The binder covered a surface of strands and neighboring loops on a CueP family metal-binding protein from Actinomycetes. All the complexes described here were modeled, and the binding outcomes were predicted from those models, not measured.

Target sequence: MLASRGLSGKSPQEVVEALDQDPTARPLPLMASVRYDEVTLDDGTTQATLPLDGDEFYISVAPYESRTHDCYFHSLGTCQGELTNTDVHVTVVSEDGETLVDEDATTYANGFVGFWVPKDVSGTVTVTKDGKTGEVAFSSDKEGATCITTLQLV

Starting minibinder, 90 residues: GLSDREKDRIVERLARELKRNEDAFRAARATLNEWREKYSLDEIEAILERARESFTDEFFDRLGVSPRERRIMKDALEEVMQMVAILKNQ

Predicted structure:
């Protein structure tokens, strides 16, 4: 399953990044769900679980202007956002006021942009595009959502 | 095929299984695997479509499912629906 997609030998974090950034039109013929401490993979024949044992939590955000969808755990192979290949600025600040992410980015072909934050923190994700801004809360705990589709740019 | 009444009973059992389990996604996948031993993929798809229609706020209120749990259960349902789509294309 991973070898057929050119992912053999990559760390679990590299697999998450490669799949989210894969420009192939969604849906892929692979279910790939990102959680607090694992990525679960299923292509209909084989199941695999890759541990995410490190100190970082993956969050992928699809900022939107007009339409969105419900998503809790990010599906690397099926989630699709409105604003594909779009330049944005992403700021993530912890509840304690620490800046965790502050960067210019381009949303992926699936309309998402992903980043790693420390596990077990809470805070705010802010996305700005062409003077429009959206802001939502996040939590990177064991029950935290890895998918943000509720961030509307206004 | 399965009658609407049979589908409704199966859907209610699914919802209770998802709510009872700490990990609704693993519970949903396990349920799909069990159904594959009993039902065709077309029947499973019909059950899952009935579940999508049934997962309303009123339904969840009756089962005591919190708003956060509803999001998780709906997302788990959509994942197994996508898995069925993958299986049907093999």
């Amino acid at each position: 399953m991973l070898a057929s997609r050119g992912l053999s030998g990559k760390s679990p974090q590299e697999v998450v990044e490669a799949l989210d950034q894969d420009p192939t039109a969604r849906p892929l013929p692979l279910m790939a769900s990102v959680r607090y401490d694992e990525v679960t993979l299923d292509d209909g024949t084989t199941q695999a679980t890759l541990p995410l044992d490190g100190d970082e939590f993956y969050i992928s955000v699809a900022p939107y202007e007009s339409r969105t969808h419900d998503c809790y755990f990010h599906s690397l192979g099926t989630c699709q956002g409105e604003l594909t290949n779009t330049d944005v600025h992403v700021t993530v600040v912890s509840e304690d006021g620490e800046t965790l992410v502050d960067e210019d980015a381009t949303t992926y072909a699936n309309g998402f942009v992903g980043f790693w934050v420390p596990k077990d923190v809470s805070g705010t994700v802010t996305v700005t595009k062409d003077g429009k801004t959206g802001e939502v809360a996040f939590s990177s705990d064991k029950e935290g959502a890895t998918c943000i589709t509720t961030l509307q740019l206004v | 095929g399965l009658s609407d009444r049979e589908k409704d009973r199966i859907v209610e059992r699914l919802a209770r299984e998802l709510k009872r389990n700490e990990d609704a996604f693993r519970a949903a996948r396990a349920t799909l695997n069990e159904w594959r031993e009993k039902y065709s993929l077309d029947e499973i798809e019909a059950i899952l479509e009935r579940a999508r229609e049934s997962f309303t706020d009123e339904f969840f209120d009756r089962l005591g499912v919190s708003p956060r749990e509803r999001r998780i259960m709906k997302d788990a349902l959509e994942e197994v629906m996508q898995m069925v789509a993958i299986l049907k294309n093999q």

On the target, the strand residue M31 lay among loops carrying P29 and L30, D43 and G44, and Y72 and F73. The binder's fifth helix ran across this surface, with R68, R71, I72 and D75 around target Y72, and E79, Q82, M83 and I86 against target M31. Binder D23, in a loop, and R26, in the second helix, formed salt bridges with target R35 and E38, respectively. Each variant was made from the baseline, the best design up to that point, and compared with it.

The change I86->F put an aromatic ring in the fifth helix, where isoleucine had rested against target P29, L30 and M31. It was predicted to diminish binding sharply, and I86 stayed. The variant could not be placed reliably on the target, so there were no contacts to interpret, though the ring may have been too bulky for the site.

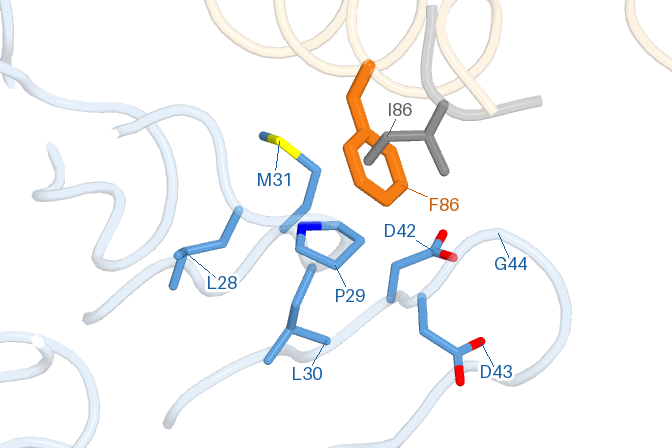
Binder I86->F with target P29, L30 and M31; the old side chain is gray, the new one orange and target residues blue. The close-ups each come from a single predicted structure, whose polar contacts are dashed; the description keeps to bonds found in a majority of the models.

In the second helix, F25->W enlarged a ring that lay against target F73. Predicted binding was about the same, and the baseline kept F25. The tryptophan leaned on target R35 instead, so one contact may simply have been traded for another of similar worth.

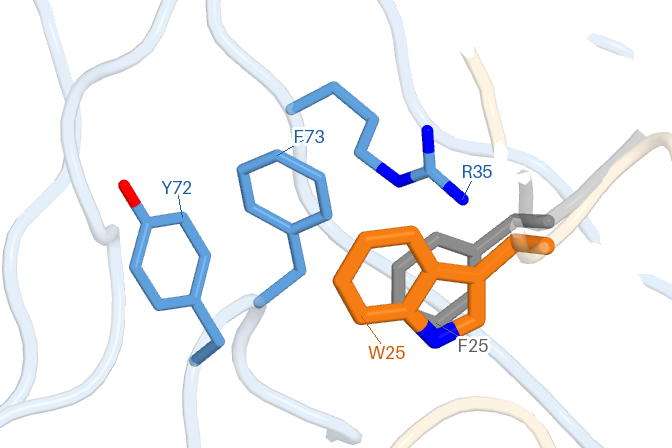
Binder F25->W with target R35, Y72 and F73.

Q82->H replaced a fifth-helix glutamine that touched target M31 and T78. This variant was predicted to boost binding greatly and became the baseline. Histidine kept both contacts and added a hydrogen bond to the backbone of target L28. Its ring is less flexible than a glutamine side chain and offers both a flat face and hydrogen-bonding nitrogens, which probably let it hold the loop while still covering M31.

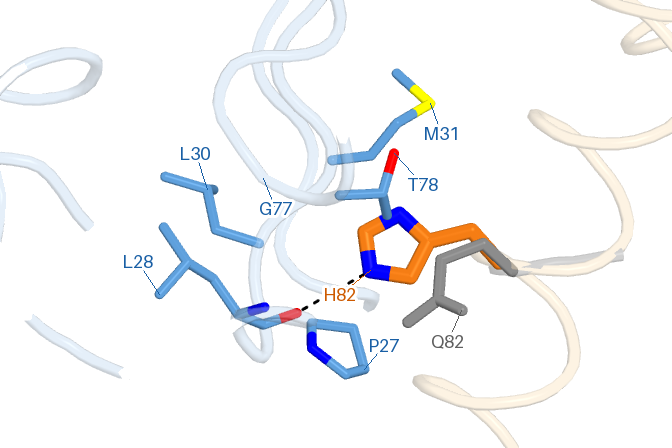
Binder Q82->H with target L28, M31, G77 and T78.

Earlier in the same helix, R68->H shortened an arginine that lay against target Y72 and E143, with hydrogen bonds to Y72 and the E143 backbone and a salt bridge to E143. The change made little difference to predicted binding and was not kept. Histidine retained only the packing against Y72, suggesting that the arginine's polar links added little, as often happens when water can satisfy the same groups.

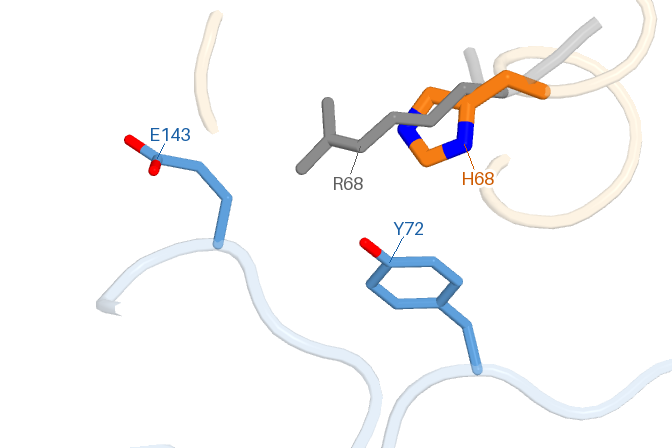
Binder R68->H with target Y72 and E143.

E79->D removed one methylene from a fifth-helix glutamate in contact with target M31. The prediction was a boost in binding, and D79 joined H82 in the baseline. Aspartate touched the same methionine, so the contacts did not explain the gain. One possibility was that the shorter side chain carried the same charge with less freedom of motion to lose in the complex.

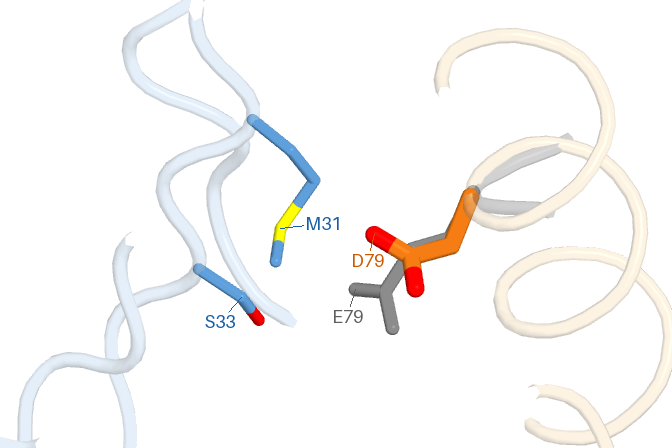
Binder E79->D with target M31 and S33.

A helical turn further on, M83->I exchanged a methionine that sat against target M31 and D42 for a branched side chain. A large boost in binding was predicted, and the change was carried forward. Isoleucine had the same two partners, but contacts shifted elsewhere. Binder F25 left target R35 and F73 for M31 and T40, binder R29 came off M31, and binder D23 drew near the like charge of target E38. The compact, stiffer isoleucine may have fitted better and let the second helix settle differently, although the local fit and the wider shift could not be separated.

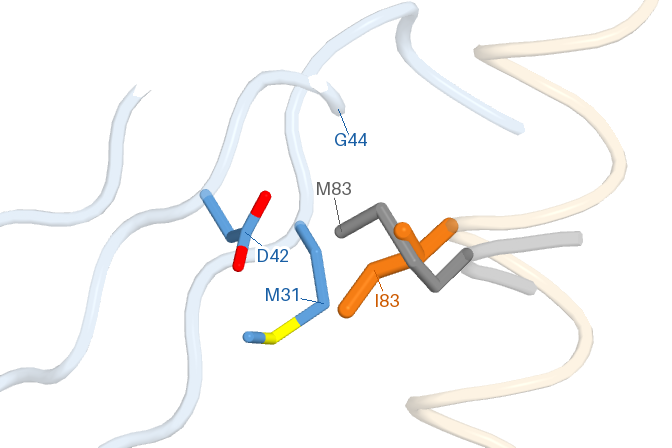
Binder M83->I with target M31, D42 and G44.

R26->K kept the positive charge at a second-helix position that formed a salt bridge with target E38. Binding was predicted to hold steady, and R26 remained. Lysine made no lasting contact with the target, which implied that the bridge had contributed little.

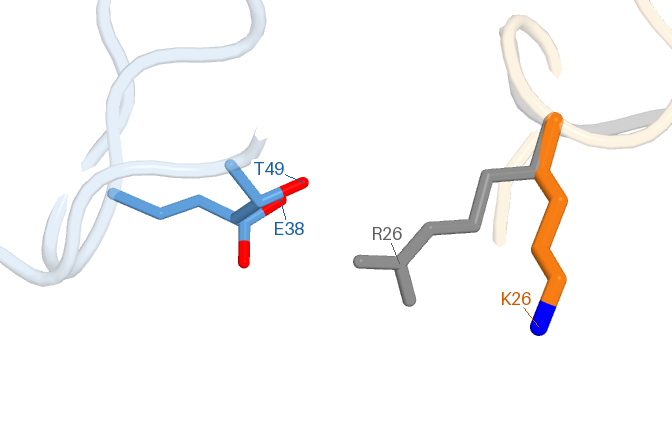
Binder R26->K with target E38 and T49.

With I72->L, the branch point moved in a fifth-helix side chain nestled against target Y72 and F73. Predicted binding stayed level, so the baseline stood. Leucine met both rings, while binder R68 lost its hydrogen bond to the target E143 backbone, binder D75 lost its packing against target C71, and binder D23 moved away from target E38. The aromatic pair appeared to accept either aliphatic shape.

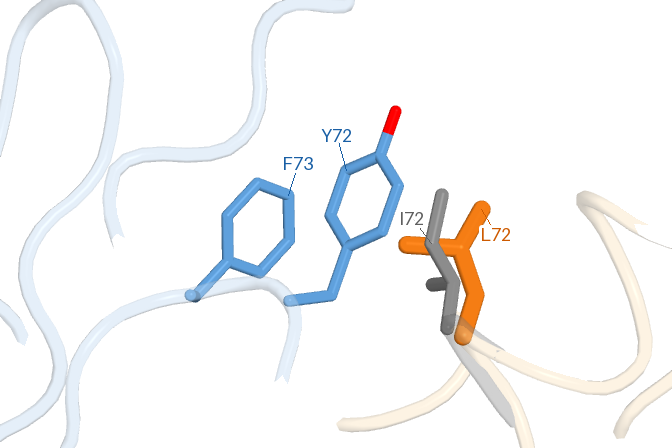
Binder I72->L with target Y72 and F73.

I86->F was then made on the baseline carrying D79, H82 and I83, in which I86 touched target P29 and L30. Here too it was predicted to diminish binding severely. The ring reached target L28 and D43 as well as P29 and L30, but binder F25 went from target M31 and T40 back to R35 and F73, and binder H82 lost contact with target G77. The larger residue probably gained its extra neighbors by displacing the binder from a better overall fit.

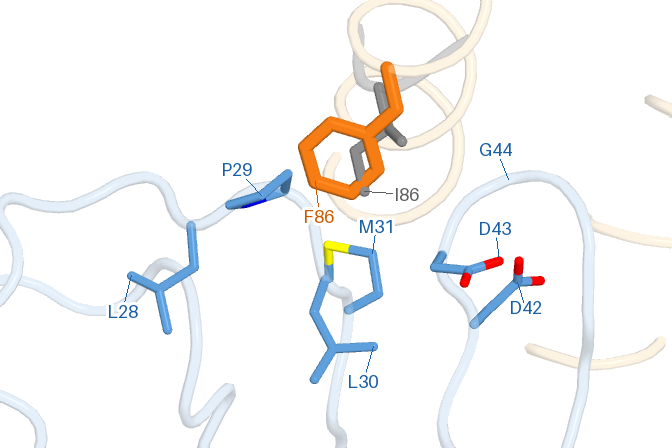
Binder I86->F with target L28, P29, L30 and D43.

R68->L put a nonpolar residue in place of the arginine, which in this baseline lay against target Y72 and E143 and hydrogen-bonded to Y72 and the E143 backbone. No appreciable change in binding was predicted, and arginine stayed. Leucine touched only Y72, and binder D75 no longer rested on target C71. As with histidine, covering the tyrosine seemed to be enough.

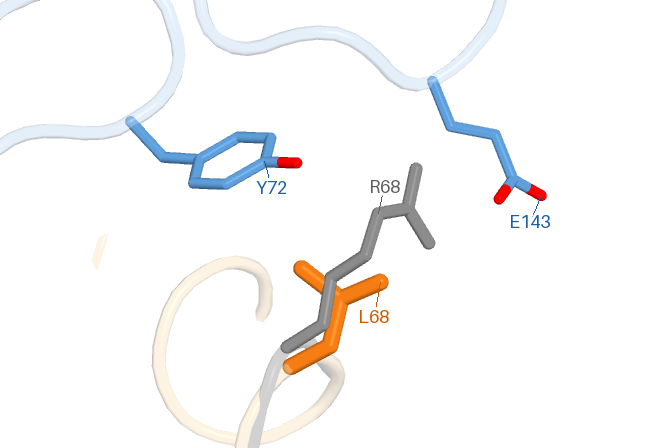
Binder R68->L with target Y72 and E143.

R68->M replaced the same arginine, alongside target Y72 and E143, with a flexible, unbranched side chain. The variant roughly matched the baseline in predicted binding and was not adopted. Methionine also kept just the Y72 contact. Three quite different replacements had now given up E143 at no evident cost, strengthening the inference that this pairing was dispensable.

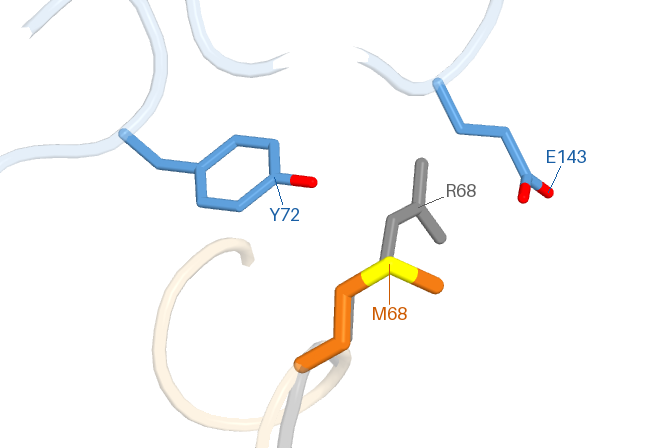
Binder R68->M with target Y72 and E143.

At the binder's C-terminus, Q90->K added a positive charge to a residue that hydrogen-bonded to the backbone of target D43. It was predicted neither to boost nor to diminish binding noticeably, and Q90 was retained. Lysine preserved that bond and made another to target T45. At a chain end, the cost of ordering a mobile residue may have offset the extra bond.

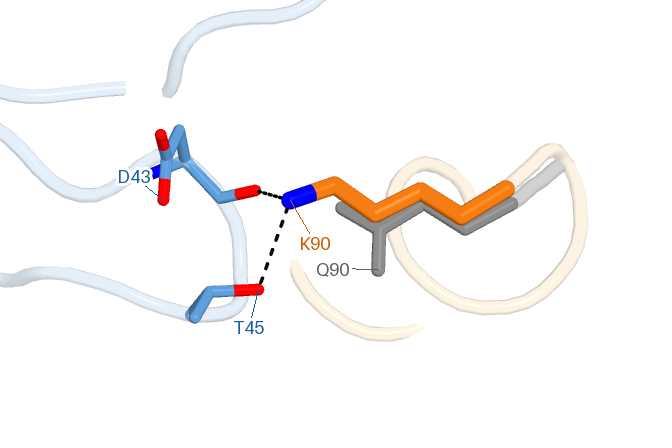
Binder Q90->K with target D43 and T45.

D79->I swapped the fifth-helix aspartate next to target M31 for a hydrophobic residue. This was predicted to diminish binding, so D79 stayed. Isoleucine still touched M31; elsewhere, binder I86 gained contacts with target M31 and D43, binder R68 regained its salt bridge to target E143, and binder R29 lost a hydrogen bond to the backbone of target G44. Since glutamate, aspartate and isoleucine all reached M31, that contact could not account for their differences. With target S33 and S75 nearby, the site may have suited a short, polar side chain.

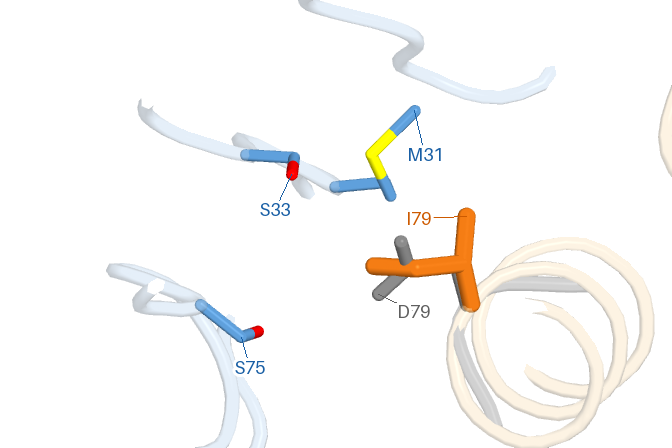
Binder D79->I with target M31, S33 and S75.

Back in the second helix, R26->Q removed the charge that paired with target E38. Predicted binding was essentially unchanged, and the baseline kept its arginine. Glutamine formed a hydrogen bond with target Q47 instead. Because lysine had done about as well with no steady partner, neither interaction seemed to matter much.

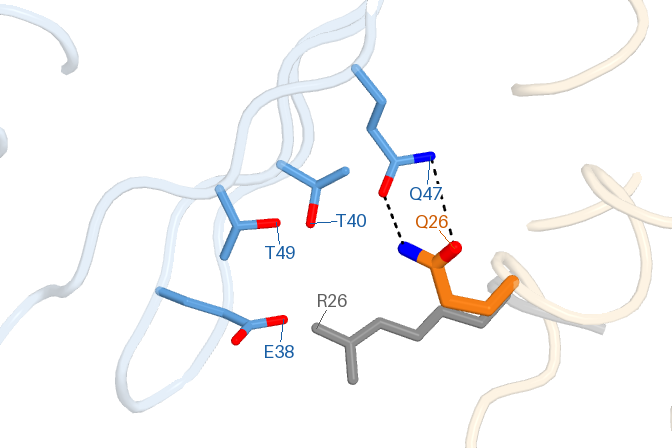
Binder R26->Q with target E38, T40, Q47 and T49.

I86->K brought a long, charged side chain to the position that lay against target P29 and L30. Binding was predicted to diminish steeply, and the change was dropped. Modeling gave no dependable arrangement of the complex, leaving the cause uncertain. Burying a charge against proline and leucine would be costly, and lysine, like phenylalanine, may also have needed more room than the site offered.

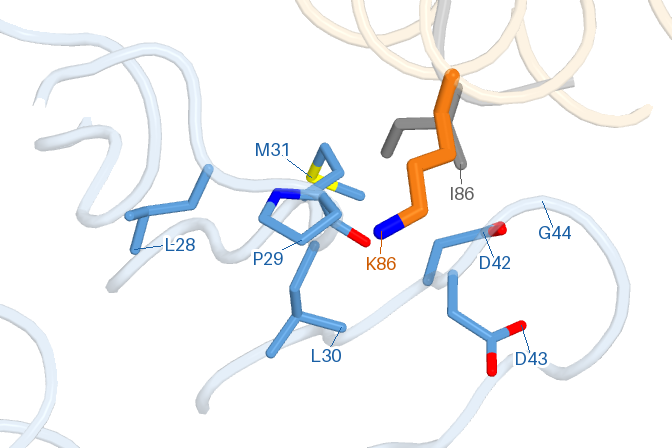
Binder I86->K, laid onto the baseline's pose, with target P29, L30 and M31.

In the third helix, E45->Q neutralized a glutamate that had no persistent contact with the target. The prediction for binding hardly moved, and E45 remained. Glutamine was equally out of reach, which probably explained the result. Binder R29 lost its hydrogen bond to the target G44 backbone here too, so that loss alone was unlikely to explain the outcome of D79->I.

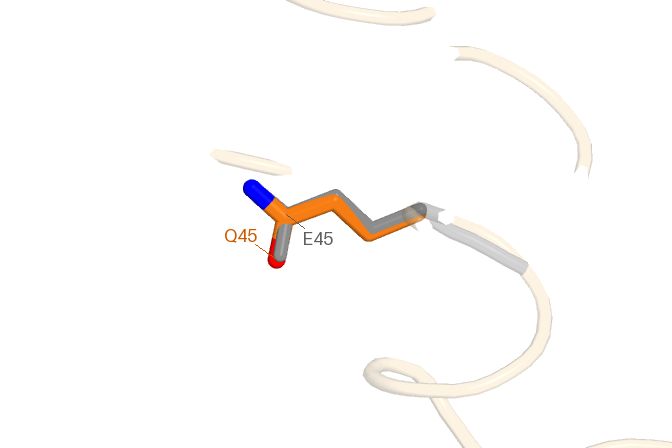
Binder E45->Q, with no target residue close enough to be drawn.

A85->E added length and negative charge at a fifth-helix position with no steady target partner. It left predicted binding much as it was and was not carried forward. Glutamate only grazed target P27. Although it was next to binder I86 in sequence, it probably pointed mostly toward solvent, where a charge is easily accommodated.

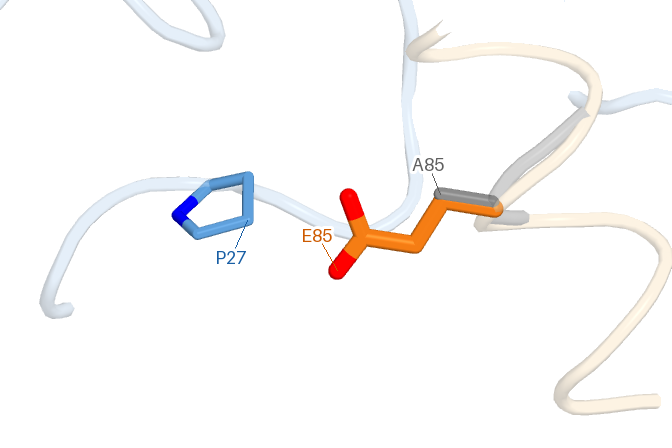
Binder A85->E with target P27.

The best design overall combined E79->D, Q82->H and M83->I, which together were predicted to boost binding greatly over the start, and its interface was modeled with confidence.

Final sequence: GLSDREKDRIVERLARELKRNEDAFRAARATLNEWREKYSLDEIEAILERARESFTDEFFDRLGVSPRERRIMKDALEDVMHIVAILKNQ

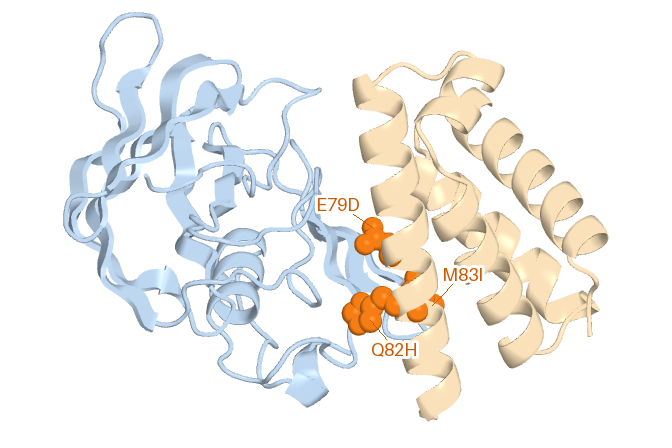
The whole final complex, with the target in pale blue, the binder in pale orange and the side chains that differ from the start as orange spheres.

Across the series, the region around target Y72 and F73 was tolerant. Binder position 68 accepted several side chains that reached the tyrosine, and position 72 took isoleucine or leucine. Binder R71 and D75 hydrogen-bonded to that loop's backbone but were never varied, so their importance remained untested, as did that of the salt bridges from binder D23 and R29 to target R35 and D42. A larger ring at binder position 25 and altered polar contacts at 26 and 90 brought no predicted advantage.

The positions that decided predicted binding lay where the binder's fifth helix crossed target M31 and the L28 to L30 loop. There the predictions favored a short, acidic aspartate at 79, a histidine at 82 able both to pack and to hydrogen-bond to the target backbone, and compact, branched isoleucines at 83 and 86. They argued against a hydrophobic isoleucine at 79 and, most strongly, against a bulky phenylalanine or a charged lysine at 86.